Scientist: The oddest feature of this site is an aspartate on a strand where the binder otherwise meets mostly small, oily side chains. The target is an IS110 family transposase from Enterobacteriaceae, possibly one domain of it, and the binder is a 65-residue minibinder.

Target sequence: MAGKVTETAVVGSVDTHKDLHVAAVVDQNNKVLRSLYFSTTRQGYQRMLAWMTSFGALKRIGVQCTGTDGSSLLRYLQNAGLEVLEVSAPD

Starting binder: SASLSRLDIIIRVLTFALKKYRKLRRALREAGGEEEEEEMEVEIDESDLAMMQRWFEEYLEAAQS

In silico complex, binder last:
């Protein structure tokens, strides 16, 4: 019964591209905590997820999908049990 | 409840700001002629993060008006 029951909640976002993915994490106060580039490999996916969860409880991830690059990441995150939102281009 | 739509808006706007930043960096690299492909974990520095924060706040405000 020692320790906290809840952790800081964070939300992640990823803009996918064939060469690199760029990710950002924001807290509950809409503060962008950090942003990094990651490779478009399975190792890059693994490092991205570990990095995002290091900031707190990762509640939801948005993925900008254009073609197969975004689909692979989306599937990886969904198979990891995360709530993933597909993001289309705004206009 | 509106909680799902609020998170959806936050994520969409953040993703847009992130895409804007990636496009800017690509344009600067092409103009400068430097090809920096040394590391996969390229940290976005404090000044760029502040710019992204400002874009995020502006777009979020517009989306909720």
């Amino acid at each position: 019964m020692a320790g906290k029951v809840t952790e800081t909640a964070v939300v992640g976002s990823v803009d996918t591209h064939k060469d690199l993915h760029v990710a950002a994490v924001v807290d509950q106060n809409n503060k962008v905590l950090r942003s990094l580039y990651f490779s478009t490999t399975r190792q890059g996916y693994q490092r991205m997820l570990a990095w995002m969860t290091s900031f707190g409880a990762l509640k939801r991830i948005g993925v900008q999908c254009t073609g197969t690059d975004g689909s692979s990441l989306l599937r990886y995150l969904q198979n990891a049990g995360l709530e993933v939102l597909e993001v289309s281009a705004p206009d | 409840s509106a909680s799902l739509s609020r998170l959806d808006i936050i994520i969409r706007v953040l993703t847009f700001a992130l895409k804007k930043y990636r496009k800017l960096r690509r344009a600067l690299r092409e103009a400068g002629g430097e090809e920096e492909e040394e590391e996969m974990e390229v940290e976005i520095d404090e000044s760029d993060l502040a710019m992204m924060q400002r874009w995020f706040e502006e777009y979020l405000e517009a989306a909720q008006s």

How does the binder meet that aspartate?

Colleague: With an arginine. Binder Arg22, on the first helix, forms a salt bridge with target Asp15. Further along that helix, Ile11, Leu14 and Leu18 cover the target's strands. A loop then runs beside target Ser35 and Tyr37, and the second helix covers Val32 and Asn30. The structures and the binding outcomes we discuss are all computed; none has been measured.

Scientist: Start with the first helix. Would you keep the L7N/I11L/L14H mutant or drop it?

Colleague: Drop it; predicted binding suffers badly. In the current lead, Ile11 packs on the target's Val11, Arg60, Gly62 and Leu85, and Leu14 on Ser13 and Val26, while Leu7 only grazes Val11. The mutant has no reliable modelled pose, so its new contacts are unknown. Polar Asn7 and His14 probably suit this oily surface poorly, but the three changes can't be separated.

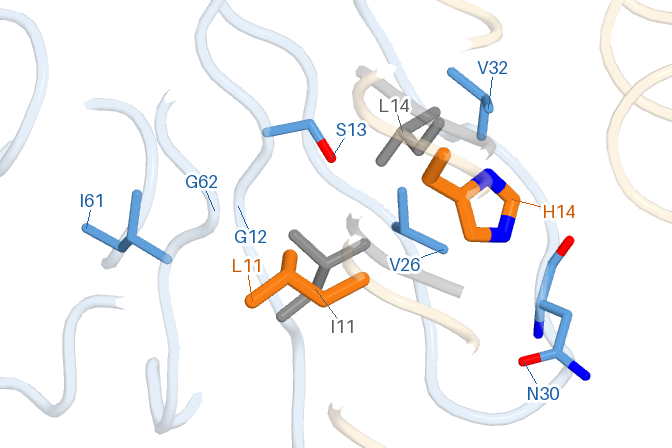
I11L and L14H on the binder, with target residues including Ser13, Val26 and Gly62; the old side chains are gray, the new ones orange and the target's residues blue. In every panel, a dashed line is a polar contact in that particular model; the text follows the consensus of the predictions, so the two can differ.

Scientist: Suppose K19R were present, midway along that helix. Would this binder become a poorer binder of the target?

Colleague: No, about as good as before, by prediction, so the current lead stays. Lys19 packs on target Asp15. Arg19 does too, and its side chain adds a hydrogen bond to the backbone of Pro90. Both residues are positively charged, which probably explains why Asp15 accepts either.

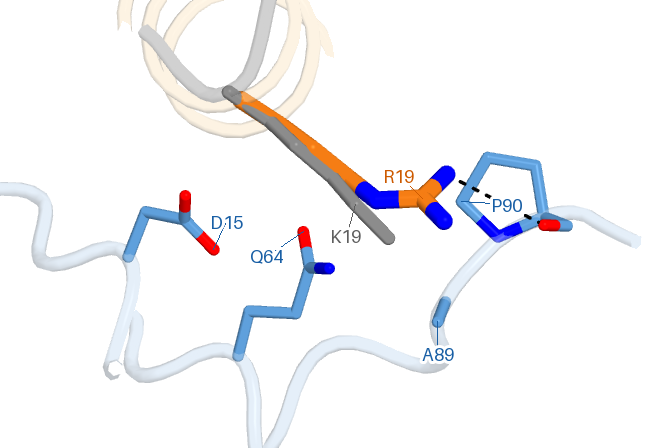
K19R on the binder, with target residues Asp15, Gln64, Ala89 and Pro90.

Scientist: Now the loop. Would V42T be a gain or a loss for binding to the target?

Colleague: A gain, according to the predictions, and V42T is carried forward. Residue 42 pairs backbone to backbone with target Tyr37 before and after. The new contacts are elsewhere: binder Glu41 now hydrogen-bonds to Ser39, and Ser5 to Arg60. Those may account for the improvement, since threonine's own contact is unchanged.

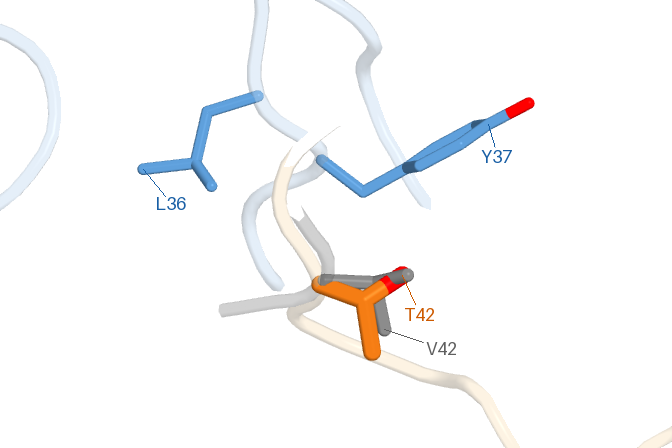
V42T on the binder, with target residues Leu36 and Tyr37.

Scientist: Back to the arginine facing Asp15. Would you keep the R22L mutant or drop it?

Colleague: Drop it; binding is predicted to suffer. Arg22 has its salt bridge with target Asp15 and packs on His17. Leu22 lies against Asp15, Val22 and Tyr37 instead. It gains oily contact but has no charge to offer the aspartate, which is the likely reason for the loss.

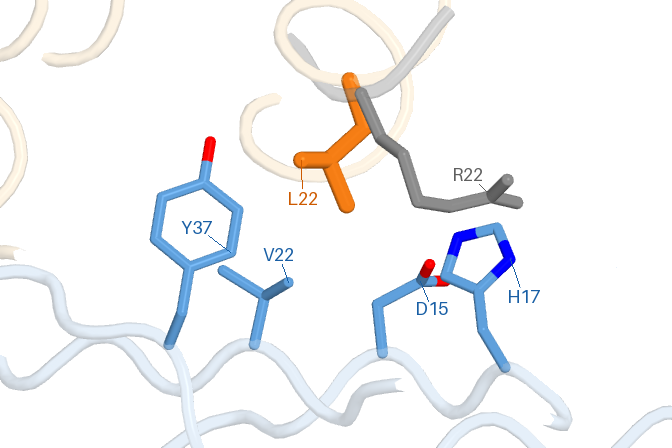
R22L on the binder, with target residues Asp15, His17, Val22 and Tyr37.

Scientist: Suppose I10K/E43D/L60A were present, one change in each helix and one in the loop. Would this binder become a poorer binder of the target?

Colleague: Yes, a poorer one, in the model's estimate. Lys10 actually gains contacts, packing on the target's Val11 and Val26 and hydrogen-bonding to Asn30. Asp43 keeps Glu43's salt bridge with Arg34. Ala60 loses Leu60's packing on Asn30, perhaps because it is too short, but whether that drives the result is unclear.

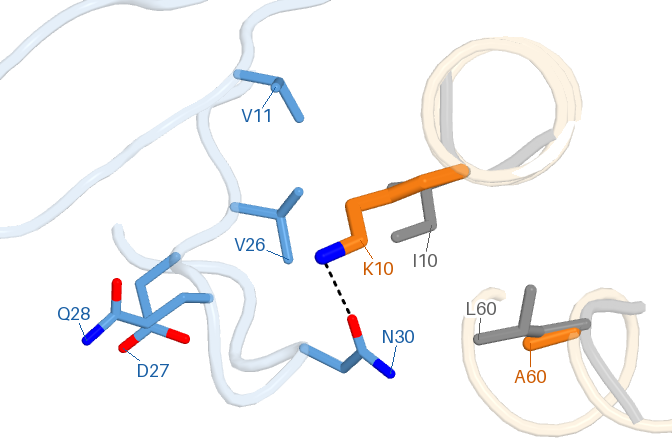
I10K and L60A on the binder, with target residues including Val11, Val26 and Asn30.

Scientist: Would L7F/E41K/L60K be a gain or a loss for binding to the target?

Colleague: A loss, and a large one by prediction. Glu41 is busy in the current lead: it has a salt bridge with target Arg47, hydrogen bonds to Ser39, and packing on Tyr37 and Phe38. Leu7 packs on Val11 and Leu60 on Asn30. The mutant's pose can't be trusted, so its contacts are unknown. Lys41 would bring positive charge towards Arg47, a plausible problem, though the other two changes may share the blame.

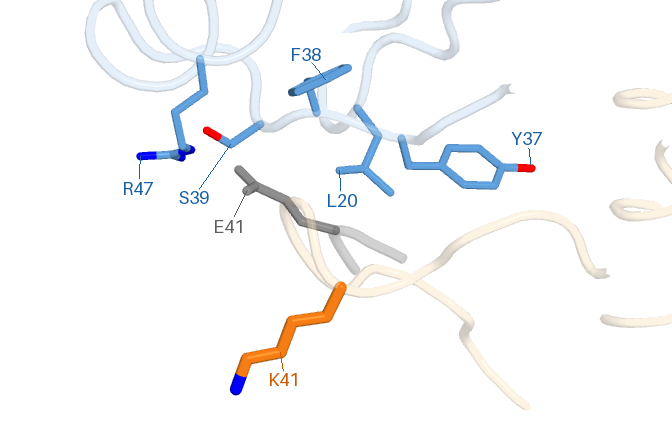
E41K, with the mutant laid onto the earlier design's pose, near target residues including Tyr37, Ser39 and Arg47.

Scientist: Would you keep the L7F/D8T/F56W mutant or drop it?

Colleague: Drop it; predicted binding falls sharply. Asp8 forms a salt bridge with target Arg60 and packs on Leu85, while Phe56, on the second helix, packs on Val26, Asn30 and Val32. Again there is no dependable pose to show what replaces them. Thr8 has no charge for Arg60, which may contribute, but the changes came together.

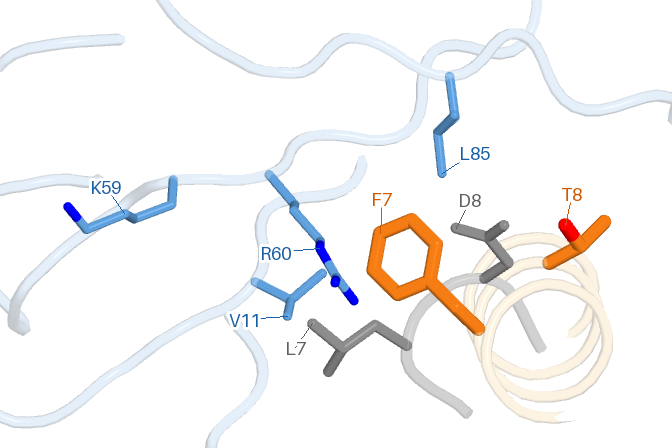
L7F and D8T on the binder, with target residues Val11, Lys59, Arg60 and Leu85.

Scientist: Suppose L14S/K19Q/E41Q were present. Would this binder become a poorer binder of the target?

Colleague: Yes, a poorer one, the predictions say. Ser14 hydrogen-bonds to target Ser13 but gives up Leu14's packing on Ala24 and Val26. Gln19 stays on Asp15 and adds a hydrogen bond to Gln64. Gln41 loses every steady contact Glu41 had. Its missing charge is a likely factor, though not one this trio can isolate.

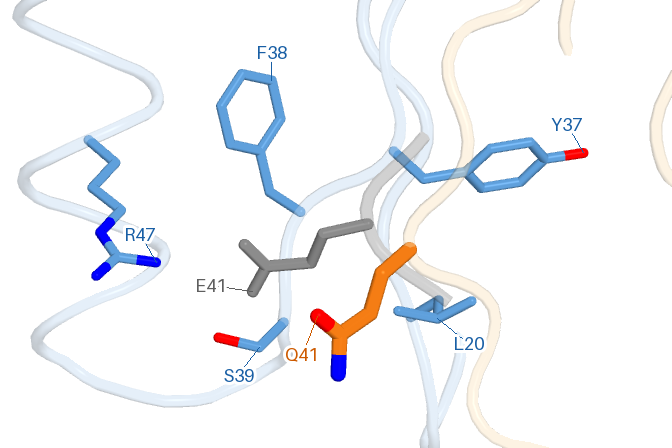
E41Q on the binder, with target residues including Phe38, Ser39 and Arg47.

Scientist: Then a smaller change on the first helix. Would T15A be a gain or a loss for binding to the target?

Colleague: A gain, as modelled, so T15A joins V42T in the current lead. Thr15 makes two hydrogen bonds to target Ser13, one from its backbone and one from its side chain. Ala15 makes neither, keeping only the packing on Gln64 and Val87. Ser5 also loses its hydrogen bond to Arg60. The contacts don't explain this improvement.

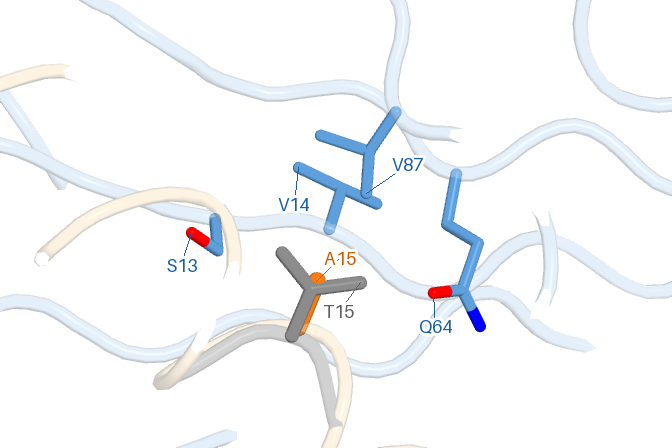
T15A on the binder, with target residues Ser13, Val14, Gln64 and Val87.

Scientist: Would you keep the I11Y/L18M/F56K mutant or drop it?

Colleague: Drop it; binding is predicted to suffer heavily. Ile11 and Leu18 sit on the target's strands, Leu18 against Val22, Ala23 and Ala24 among others, and Phe56 covers Val26 and Val32. No trustworthy pose emerges for the mutant. A charged Lys56 is probably a bad match for those valines, and Tyr11 may be too bulky, but neither is tested alone here.

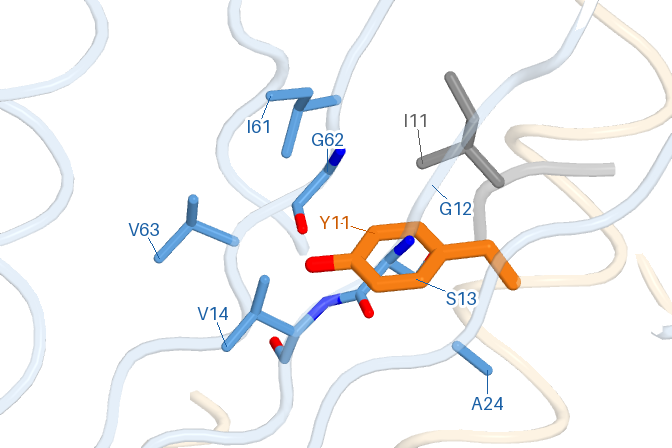
I11Y, with the mutant laid onto the earlier design's pose, near target residues including Ser13, Ile61 and Gly62.

Scientist: Suppose D8E/F16L/R22L were present. Would this binder become a poorer binder of the target?

Colleague: Yes, a much poorer one by prediction. Glu8 still packs on target Leu85 but loses Asp8's salt bridge with Arg60. Leu16 packs on Pro90 just as Phe16 did. Leu22 again swaps the Asp15 salt bridge for packing. Two lost charge pairs probably matter, in shares we can't assign.

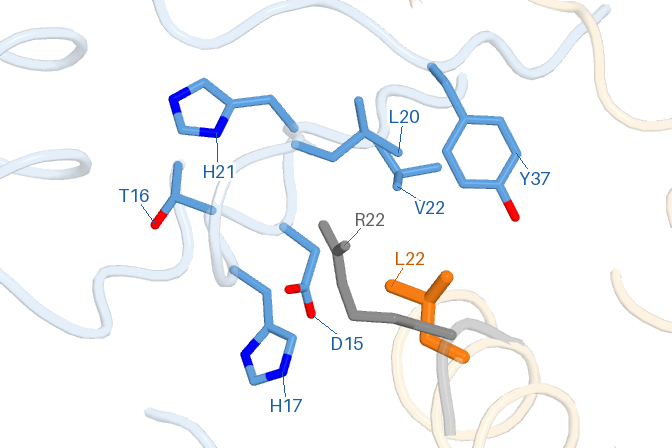
R22L on the binder, with target residues including Asp15, His17, Val22 and Tyr37.

Scientist: Would L7E/L18I/E38P be a gain or a loss for binding to the target?

Colleague: A gain, the model predicts, and all three changes go into the current lead. Glu7 keeps Leu7's packing on target Val11 and adds a salt bridge with Arg60. Ile18 still covers Val22 and Ala24. Pro38 packs on Tyr37, where Glu38 had only grazed Leu20. The new opposite-charge pair at Arg60 likely helps, but the credit belongs to the set.

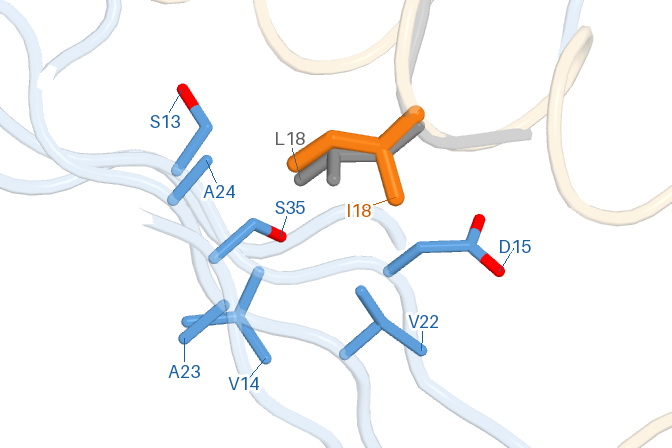
L18I on the binder, with target residues including Asp15, Val22 and Ala24.

Scientist: Would you keep the E7D/E41L/I44K mutant or drop it?

Colleague: Drop it; predicted binding drops a long way. Asp7 hardly reaches target Val11 or Arg60, perhaps because it is shorter than Glu7. Leu41 abandons Ser39 and Arg47. Lys44 loses both Ile44's backbone pairing with Ser35 and its packing there and on Tyr37. All three positions lose contact, so no single culprit stands out.

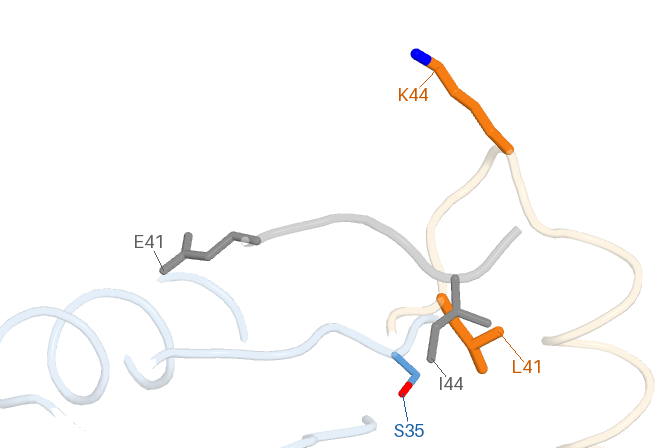
E41L and I44K, with the old binder laid onto the new pose, near target residue Ser35.

Scientist: Suppose E41K were present by itself. Would this binder become a poorer binder of the target?

Colleague: Yes, a poorer one, by prediction. Lys41 pairs with target Tyr37 through its backbone, but its side chain ends up close to Arg47 and the hydrogen bonds to Ser39 are gone. Two positive charges side by side should repel, the likeliest reason. Binder Glu37 also loses its contacts with Tyr37.

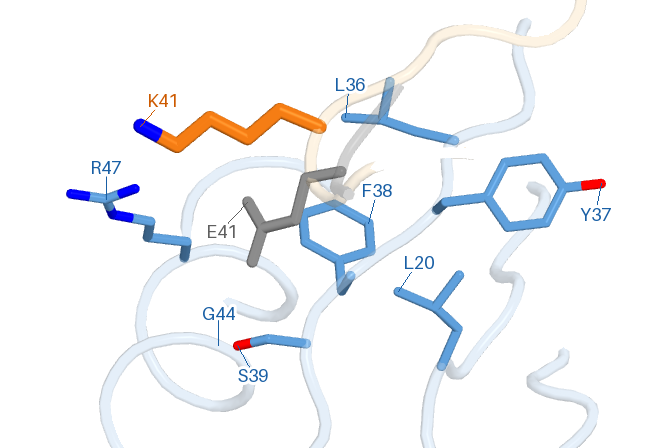
E41K on the binder, with target residues including Tyr37, Ser39, Gly44 and Arg47.

Scientist: Would E37L, in the same loop, be a gain or a loss for binding to the target?

Colleague: A loss, and the computed drop is large for one change. Glu37 hydrogen-bonds to target Tyr37 and packs on it. Leu37 packs on Asp19 instead, and binder Tyr21 and Glu41 lose their packing on Tyr37 too. Leucine can't make that side-chain hydrogen bond, which probably contributes.

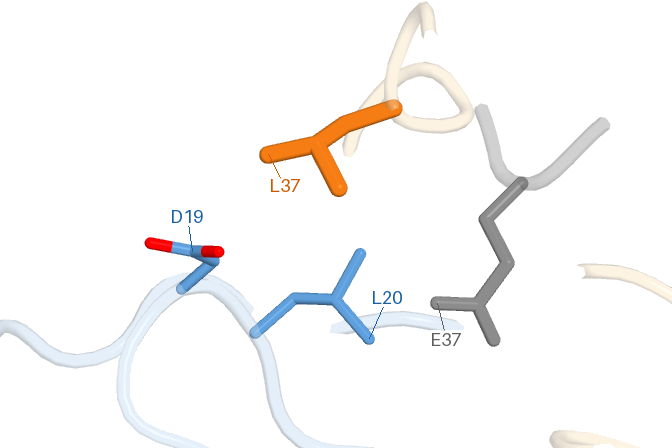
E37L, with the old binder laid onto the new pose, near target residues Asp19 and Leu20.

Scientist: Would you keep the F16L mutant or drop it?

Colleague: Either way; predicted binding doesn't shift, so the current lead keeps Phe16. Both side chains pack on target Pro90. Both are nonpolar, which is probably enough at this spot.

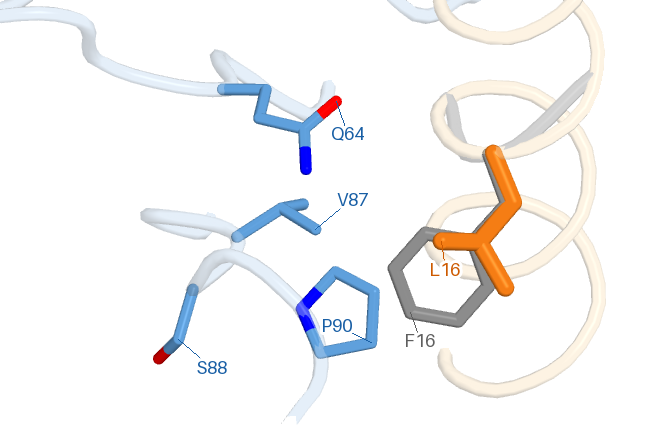
F16L on the binder, with target residues Gln64, Val87, Ser88 and Pro90.

Scientist: So which design finishes ahead?

Colleague: The one carrying L7E, T15A, L18I, E38P and V42T, predicted to bind far better than the starting binder.

Final binder: SASLSREDIIIRVLAFAIKKYRKLRRALREAGGEEEEPEMETEIDESDLAMMQRWFEEYLEAAQS

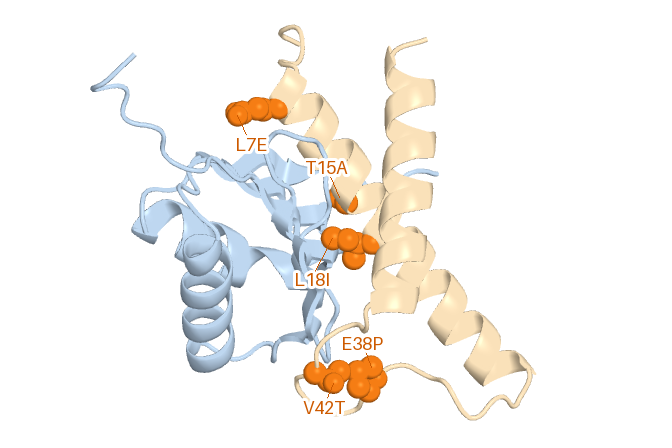
The whole final complex, with the target in pale blue, the binder in pale orange, and the side chains that differ from the start as orange spheres.

Scientist: What does this target want from a binder, then?

Colleague: The predictions favor charges matched to its own. Put arginine at 22 for target Asp15; leucine there loses, alone or in company. Position 19 takes lysine or arginine equally well. Keep glutamate at 41 for Arg47 and Ser39: lysine alone is worse, and glutamine and leucine appear only in losing sets. Glutamate at 37 suits Tyr37, and leucine there costs a lot. For Arg60, Asp8 and Glu7 look right, though both were tested only in combinations.

Between those charges, the strands favor nonpolar cover: Ile11, Leu14 and Ile18 from the first helix, Phe56 from the second. The evidence for each is likewise from grouped changes. Position 16 accepts phenylalanine or leucine. In the loop, Ile44 pairs with Ser35, and threonine beats valine at 42. Alanine beats threonine at 15, so an extra hydrogen bond isn't always worth having.

Avoid placing positive charge beside Arg47 or removing the charge that faces Asp15. Be wary, too, of polar or charged side chains where the binder covers the target's valines and alanines.